The target was prostaglandin D2 synthase a from the spiny-rayed fishes (Acanthomorphata), possibly a single domain of it. The site lay across several beta strands, their neighbouring loops and a helix, and the binder was a nanobody.

Target sequence: MGARAAAAAVTAMLVMMVHADVKPQRDFNLQRFAGKWYRVGIAYDSPRFAPFRDHVKISMGTVAALANGNANLTMWDATPIGCLKKLYQYEKTNISGQFTYFSTTHNMVKDITVVETNYTDYAVVLKHKVFNREYTQVALYGRTQKLRNDVVQKFKAFALSWGLSRESILTPPPAENCPPAASASASASSQ

Starting nanobody: QVQLVESGGGLVQAGGSLRLSCAASGFTFSDNYMAWYRQAPGKQRELVAAIISNGGTLYADFVKGRFTISRGNAKNTVYLQMNSLSVEDTAVYYCATYKRISIGRRKRYWGQGTQVTVSS

Folding the sequences together gives this model.
């Protein structure tokens, strides 16, 4: 009898610790976070995403830090219908390292939390969509398209701890021609 | 503890109006998202309207400008003004909050609901 009660208490305590202990990157610095990031890992529990898991590629984005503490994100996603450019306006919150994305066009709100980053190599980002249906995304970003195995394993462990299934955890291959070579070449030529 | 208490439901004729209220306690009201949901007999509970902490509002497509969500932060109360009601609006209406329980995670809490009945 005591063993079953002790095991139940330990299990409940561990679940509470995982959810209660998540914090944003300590002393988060948006200026250091700005610039180019590749999304080299993604886990996402949306049913609309599941059929497309085999088509996911590494996407590229640029974070622009604004003077008011907000951030503009430009993302390039390779899809079966082409390379799509997406623009996001992230509004700061009273919690450093956390942002809100509000879209009246798509009737959605996302809480975005930079959970961990060393700014020069990787970031782990948690996104939680609310209203209508609730969905969770965990993303691994790299300054390059390949990261150390220990970083990749940390991302996978974090995603599992948030209840994302092993099947939803992807480390996709590089995209081809996304962003288009003309856009990338134009940037390099302006040096 | 989170407490949400709805009021203002009742019987109204088609074309009429009702104003629902939801008194909130047990959390920092001004920092959290508030919403109204409804559930008709035999149907799933569905979002009607939401208001987030900066005052931004969302409405389900079926609202079509007939309803207005608002909040009185001084009174810890969220409102739903419902105009041009039709029989299809008959449902139990639920107040909800999305309280932040940790960084990056919210939990949805429900009120007990208030019945709205629209007669033709």
């Amino acid at each position: 009898m005591g063993a079953r009660a002790a095991a139940a208490a330990v299990t409940a305590m561990l679940v509470m610790m995982v959810h209660a202990d998540v914090k944003p990157q300590r002393d988060f610095n948006l200026q250091r976070f700005a610039g180019k990031w590749y999304r080299v890992g993604i886990a996402y529990d949306s049913p609309r995403f599941a059929p497309f898991r085999d088509h996911v590629k590494i996407s590229m984005g640029t974070v622009a830090a604004l003077a008011n503490g907000n951030a503009n994100l430009t993302m390039w996603d390779a899809t079966p219908i082409g390379c799509l450019k997406k623009l996001y306006q992230y509004e700061k919150t009273n919690i450093s390292g956390q942002f809100t994305y509000f879209s009246t066009t798509h009737n959605m709100v996302k809480d975005i939390t930079v959970v961990e980053t060393n700014y020069t190599d990787y970031a782990v980002v948690l996104k939680h969509k609310v209203f209508n249906r609730e969905y969770t995304q965990v993303a691994l970003y790299g300054r390059t398209q390949k990261l150390r195995n220990d970083v990749v394993q940390k991302f996978k462990a974090f995603a599992l701890s948030w209840g994302l299934s092993r099947e939803s955890i992807l480390t996709p291959p590089p995209a081809e021609n996304c962003p288009p070579a003309a856009s990338a070449s134009a940037s390099a030529s302006s040096q | 503890q989170v407490q949400l208490v709805e009021s203002g439901g009742g019987l109204v004729q088609a074309g009429g109006s009702l104003r629902l209220s939801c008194a909130a306690s047990g959390f920092t009201f001004s920092d959290n998202y508030m919403a109204w949901y409804r559930q008709a007999p035999g149907k799933q509970r569905e979002l009607v309207a939401a208001i987030i902490s900066n005052g931004g509002t969302l409405y389900a497509d079926f609202v079509k400008g007939r309803f207005t969500i608002s909040r009185g932060n001084a009174k810890n109360t969220v409102y739903l003004q419902m105009n041009s009601l039709s029989v299809e609006d008959t449902a139990v209406y639920y107040c909800a909050t999305y309280k932040r329980i940790s960084i990056g995670r919210r939990k949805r809490y429900w009120g007990q609901g208030t019945q709205v009945t629209v007669s033709s």

Residues are numbered sequentially along each chain, without an antibody scheme. The binder's CDR1 and CDR2 loops covered a hydrophobic patch around target Phe102, Val109 and Phe131, while CDR3 reached target Asp111, Pro24 and Trp162. All structures and changes in binding were computed predictions, with nothing measured at the bench. Each trial made two replacements in the current lead, the best design up to that point.

The first trial changed binder Tyr98 to Trp and Ile103 to Tyr, both in CDR3. Tyr98 had rested against target Val130, Phe131 and Glu134, and Ile103 against Val22, Lys23, Pro24, Ile95 and Thr113. The predicted effect was neutral, and the starting design remained the current lead. Trp98 kept the same partners, while Tyr103 traded target Thr113 for a backbone hydrogen bond to Gln98. The added bulk apparently brought no net advantage.

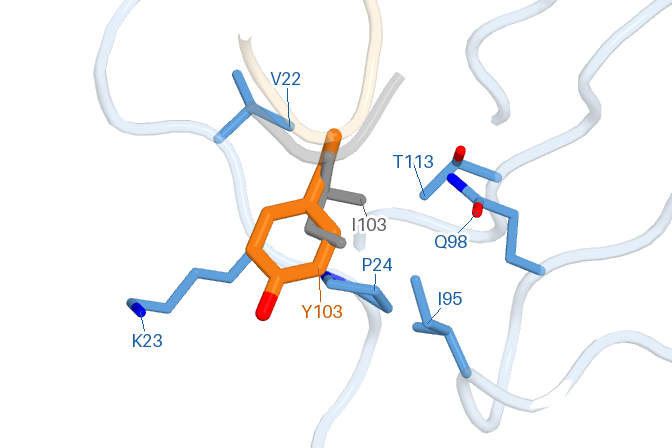
Ile103 to Tyr, with the old side chain gray, the new one orange, and target residues including Pro24, Ile95 and Gln98 blue. Throughout, dashed lines are the polar contacts of just the one model drawn; the text goes by what most predictions agree on, which may be fewer bonds.

The second trial changed Leu58 to Lys in CDR2 and Arg106 to Lys in CDR3. The leucine had touched target Phe102, Asn107 and Phe131, and the arginine had formed a salt bridge with target Asp111. Here the predicted effect was negative. The variant could not be placed reliably, but a charge beside aromatic rings or a poorer grip on the aspartate may have been responsible.

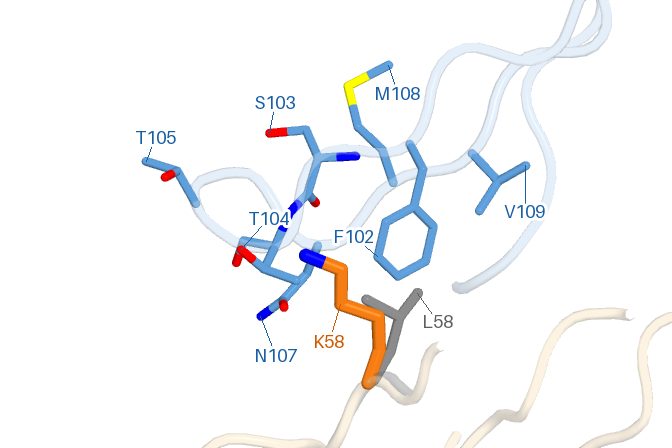
Leu58 to Lys, overlaid on the earlier pose, near target Phe102, Asn107 and Val109.

Next came Tyr33 to Asn in CDR1, with Ile103 to Met. Tyr33 had contacted target Val109, Val130 and Phe131 and hydrogen-bonded to Asp111; Ile103 had lain by target Pro24. The pair had a negative predicted effect, and its binding geometry was uncertain. Asparagine was perhaps too short and polar to fill both roles of the tyrosine.

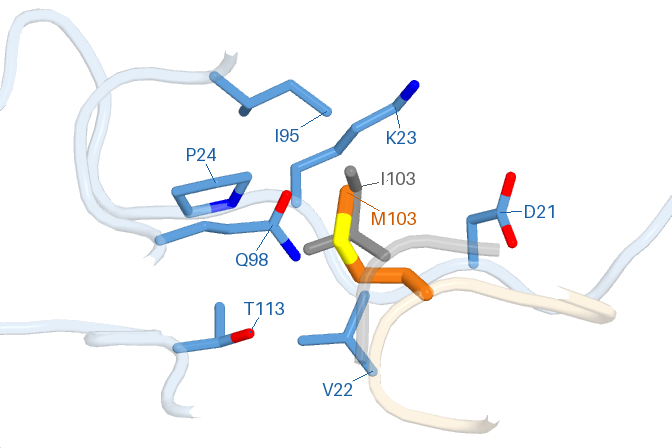
Ile103 to Met beside target Val22, Pro24 and Ile95.

The fourth trial combined Tyr98 to Asp with Ile103 to Val, altering the residues that met target Phe131 and Pro24, respectively. The effect was predicted to be negative. No dependable arrangement emerged, though both replacements removed nonpolar surface, and the aspartate might have repelled target Glu134.

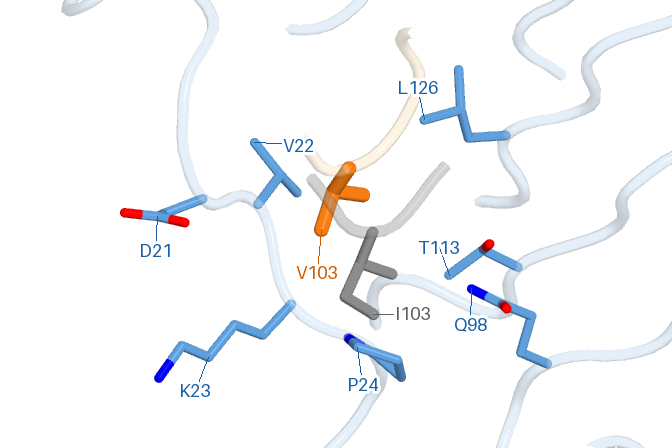
Ile103 to Val beside target Val22, Pro24 and Thr113.

In the fifth trial, Leu58 to Ile and Tyr98 to Lys changed two binder residues that had both touched target Phe131. Their predicted effect was negative. The new contacts were unresolved; loss of the aromatic ring and altered branching at position 58 were both plausible causes.

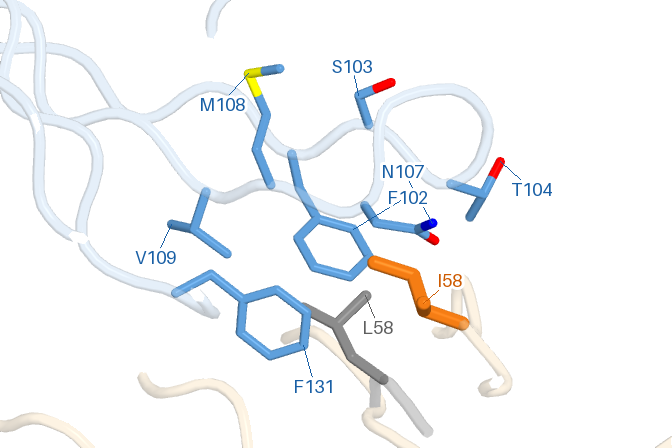
Leu58 to Ile near target Phe102, Asn107 and Phe131.

The sixth trial paired Tyr33 to Leu with Arg108 to Asn in CDR3. The tyrosine had linked target Asp111 to the hydrophobic patch, whereas the arginine had only grazed target Glu134. A negative effect was predicted, leaving the starting design as the current lead. The variant's placement was unclear, but leucine, like asparagine earlier, lacked the ring and far-reaching hydroxyl that probably suited position 33.

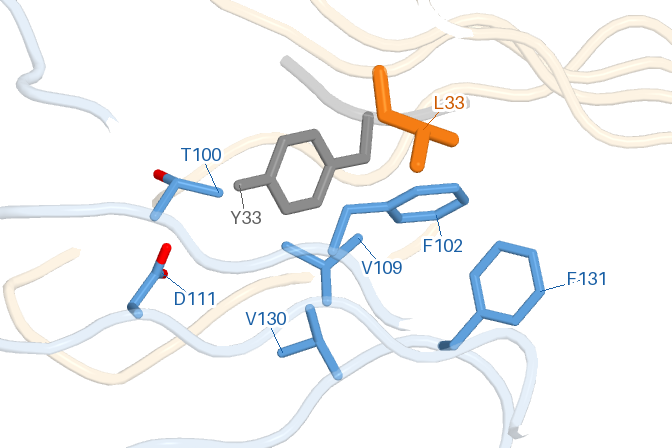
Tyr33 to Leu among target Val109, Asp111, Val130 and Phe131.

The seventh trial made Thr57 to Ala in CDR2 and Ile103 to Pro. The threonine had brushed target Phe102 and Thr104, and the isoleucine had spanned target residues 22 to 24, Ile95 and Thr113. The predicted effect was positive, and this variant became the current lead.

Ala57 remained peripheral, while Pro103 sat against target Pro24 and made a backbone hydrogen bond to Gln98. Binder Tyr33 and Arg100 gained hydrogen bonds to target Thr100 and Gln98, respectively, and binder Ser102 met target Asp21, although Leu58 left target Phe131. Proline restricts the backbone and may have shaped CDR3 as tyrosine, methionine and valine could not, but its contribution was not isolated.

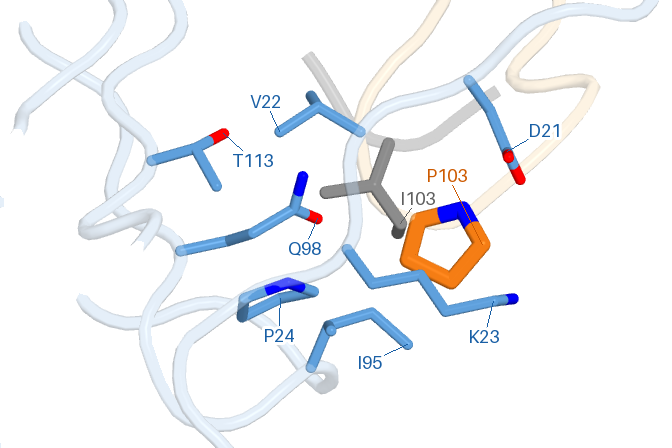
Ile103 to Pro with target Asp21, Pro24 and Gln98.

The eighth trial changed Gly56 to Arg in CDR2 and Gly104 to Phe in CDR3. Gly56 had scarcely reached target Phe102, and Gly104 had only skimmed target Val22, Gln98, Thr113, Leu126 and Trp162. The predicted effect was strongly positive, and both replacements entered the current lead.

Arg56 formed a salt bridge with target Glu91 and lay against Phe102. Phe104 nestled among target Val22, Lys23, Pro24, Thr113, Val115, Leu126 and Trp162, with a backbone hydrogen bond to His128. Binder Arg100 also gained target Ile95, while Leu58 lost target Thr104. The new side chains probably filled vacant space with matching chemistry: a cation beside an acid, and a ring in a largely nonpolar pocket.

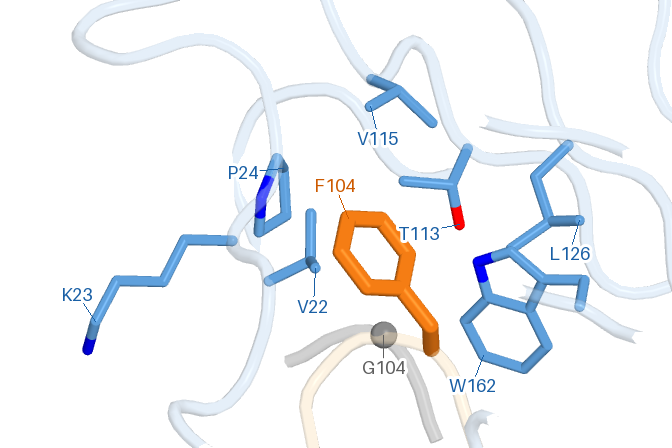
Gly104 to Phe among target Pro24, Val115, Leu126 and Trp162.

The ninth trial made Ile52 to Leu in CDR2 and Phe104 to Gly. Ile52 had contacted target Phe102, Val109 and Phe131, and Phe104 had occupied the pocket by target Trp162. Together they gave a negative predicted effect. Leu52 retained the same partners, but Gly104 made only glancing contact, so the emptied pocket was the likelier cause.

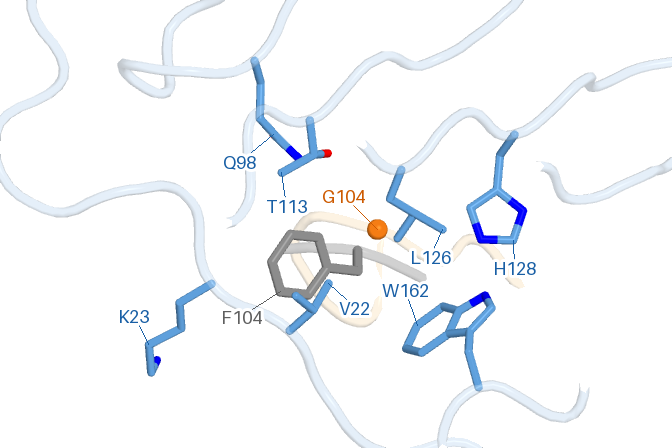
Phe104 to Gly near target Val22, Leu126, His128 and Trp162.

Arg56 to Lys and Arg100 to Pro followed. Arg56 had engaged target Glu91 and Phe102; Arg100, in CDR3, had touched target Ile95, hydrogen-bonded to Gln98 and formed a salt bridge with Asp111. The predicted effect came out negative. Lys56 preserved both interactions, whereas Pro100 had no lasting partner, which pointed to the loss of Arg100 or to strain from the proline.

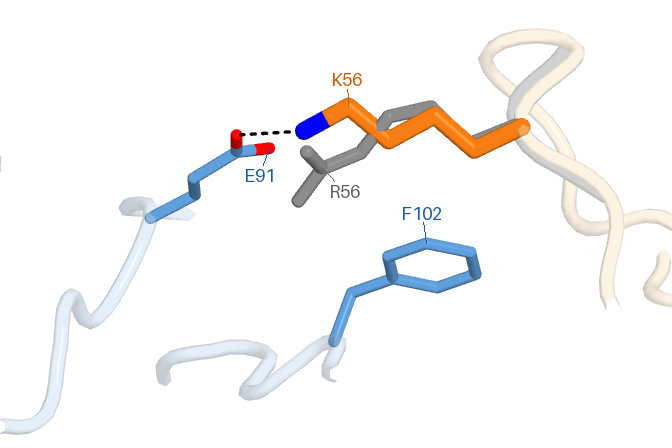
Arg56 to Lys beside target Glu91 and Phe102.

The eleventh trial changed Arg56 to Gly and Pro103 to Ile. The arginine had met target Glu91 and Phe102, and the proline target Lys23, Pro24 and Gln98. This time the predicted effect was strongly negative. Gly56 lost the salt bridge and most of the contact with Phe102, while Ile103 kept Pro24 and the backbone bond to Gln98. Removing an ion pair while loosening CDR3 may have compounded the cost.

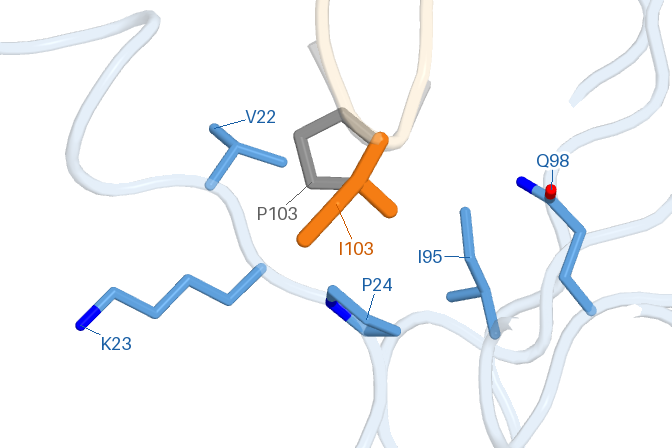
Pro103 to Ile near target Lys23, Pro24 and Gln98.

In the twelfth trial, Ile52 to Thr accompanied Phe104 to Gly, affecting contacts with the target's Phe131 patch and Trp162 pocket. The prediction was again a negative effect. Thr52 held target Phe102 and Val109 but lost Phe131, Gly104 left the pocket nearly empty, and binder Arg100 lost its salt bridge to target Asp111. Reduced hydrophobic burial probably contributed.

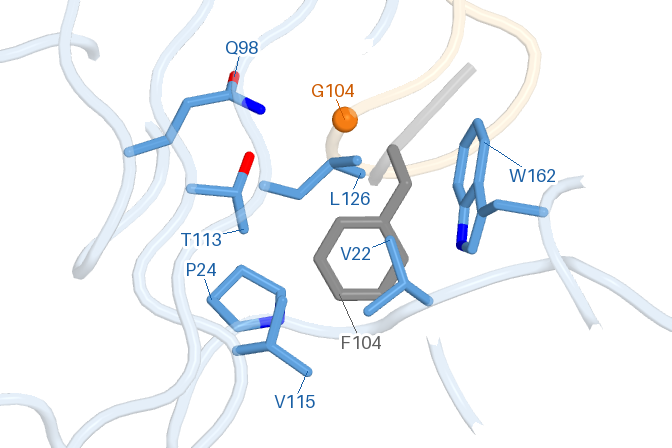
Phe104 to Gly among target Pro24, Val115, Leu126 and Trp162.

The thirteenth trial made Arg100 to Leu and Phe104 to His. The arginine had engaged target Ile95, Gln98 and Asp111, and the phenylalanine had filled the pocket. The predicted effect was negative, despite a new salt bridge from binder Arg108 to target Glu134. Leu100 merely brushed Ile95, and His104 retained only target Thr113, Leu126 and Trp162. Either the missing charge or the smaller, more polar ring could have accounted for this.

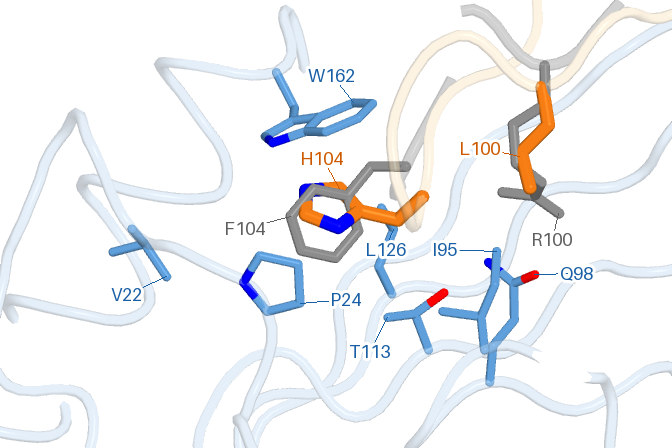
Phe104 to His and Arg100 to Leu, with target Ile95, Gln98, Leu126 and Trp162.

Tyr33 to Phe was then combined with Ala57 to Phe. Tyr33 had hydrogen-bonded to target Thr100 and Asp111 while touching Val109, Val130 and Phe131; Ala57 had grazed target Phe102 and Thr104. The predicted effect was negative, and the binder shifted. Phe33 now met target Thr100, Phe102 and Val109, and Phe57 found no stable partner. Binder Leu58 regained target Thr104, but binder Ala35, Asn54 and Phe104 lost their respective links to target Phe131, Glu91 and His128. The tyrosine hydroxyl may have held the binder in register, though bulk at position 57 could also have moved it.

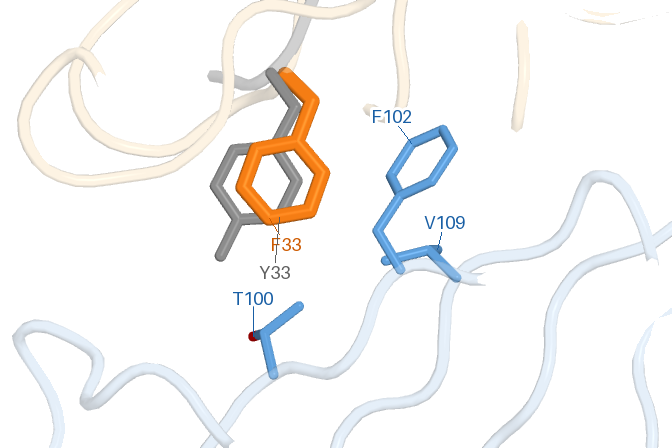
Tyr33 to Phe, with the old binder overlaid on the new pose, near target Thr100, Phe102 and Val109.

The fifteenth trial changed Phe29 to Ser in CDR1 and Lys99 to Pro in CDR3. Neither original residue had touched the target consistently. The predicted effect was positive, and the variant became the current lead.

The new residues also lacked steady contacts, yet the binder's framework gained hydrogen bonds, from Tyr37 and the Leu47 backbone to target Asn132, and from Asp61 to target Asn107. Meanwhile Tyr33 lost its bond to target Thr100, and Arg100 lost target Ile95 and Gln98. Contacts at the replaced positions did not explain the gain; an indirect change in loop shape was possible.

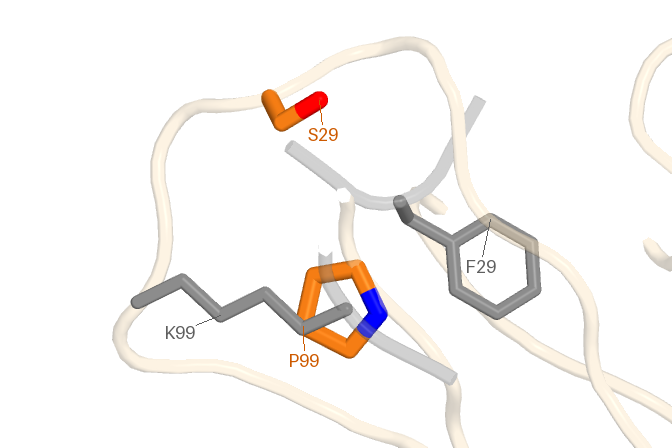
Phe29 to Ser and Lys99 to Pro, with the old binder overlaid on the new pose and no target residue near enough to draw.

This design was the best overall, with far better predicted binding than the start and a confidently modelled interface. It carried Ser29, Arg56, Ala57, Pro99, Pro103 and Phe104.

Final sequence: QVQLVESGGGLVQAGGSLRLSCAASGFTSSDNYMAWYRQAPGKQRELVAAIISNGRALYADFVKGRFTISRGNAKNTVYLQMNSLSVEDTAVYYCATYPRISPFRRKRYWGQGTQVTVSS

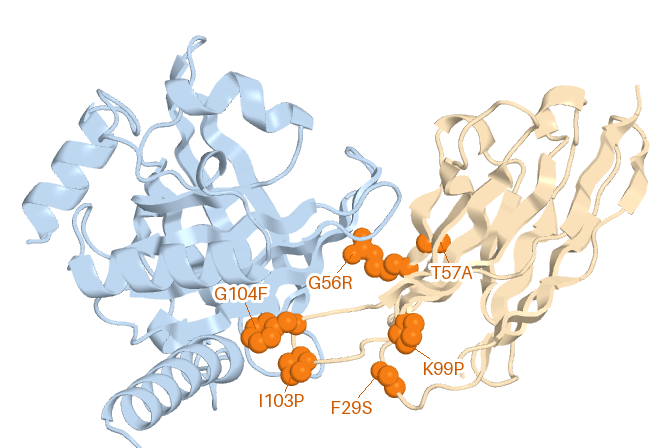
The whole final complex, with the target pale blue, the binder pale orange and side chains that differ from the start as orange spheres.

Because replacements came in pairs, preferences at single positions remained inferences. The predictions favored a nonpolar aromatic ring at binder position 104, in the pocket by target Leu126 and Trp162, and a long cation at 56, facing target Glu91. Around target Asp111 they favored the binder's Tyr33 hydroxyl, Arg100 and Arg106. The target's Phe102 and Phe131 patch was best served by aliphatic residues at binder positions 52 and 58 and an aromatic one at 98. Prolines at 99 and 103 accompanied gains, whereas one at 100 accompanied a loss. The changes to avoid were emptying the pocket or making its occupant more polar, removing the partners of the target's Glu91 and Asp111, and placing charged or small polar side chains on the hydrophobic patch.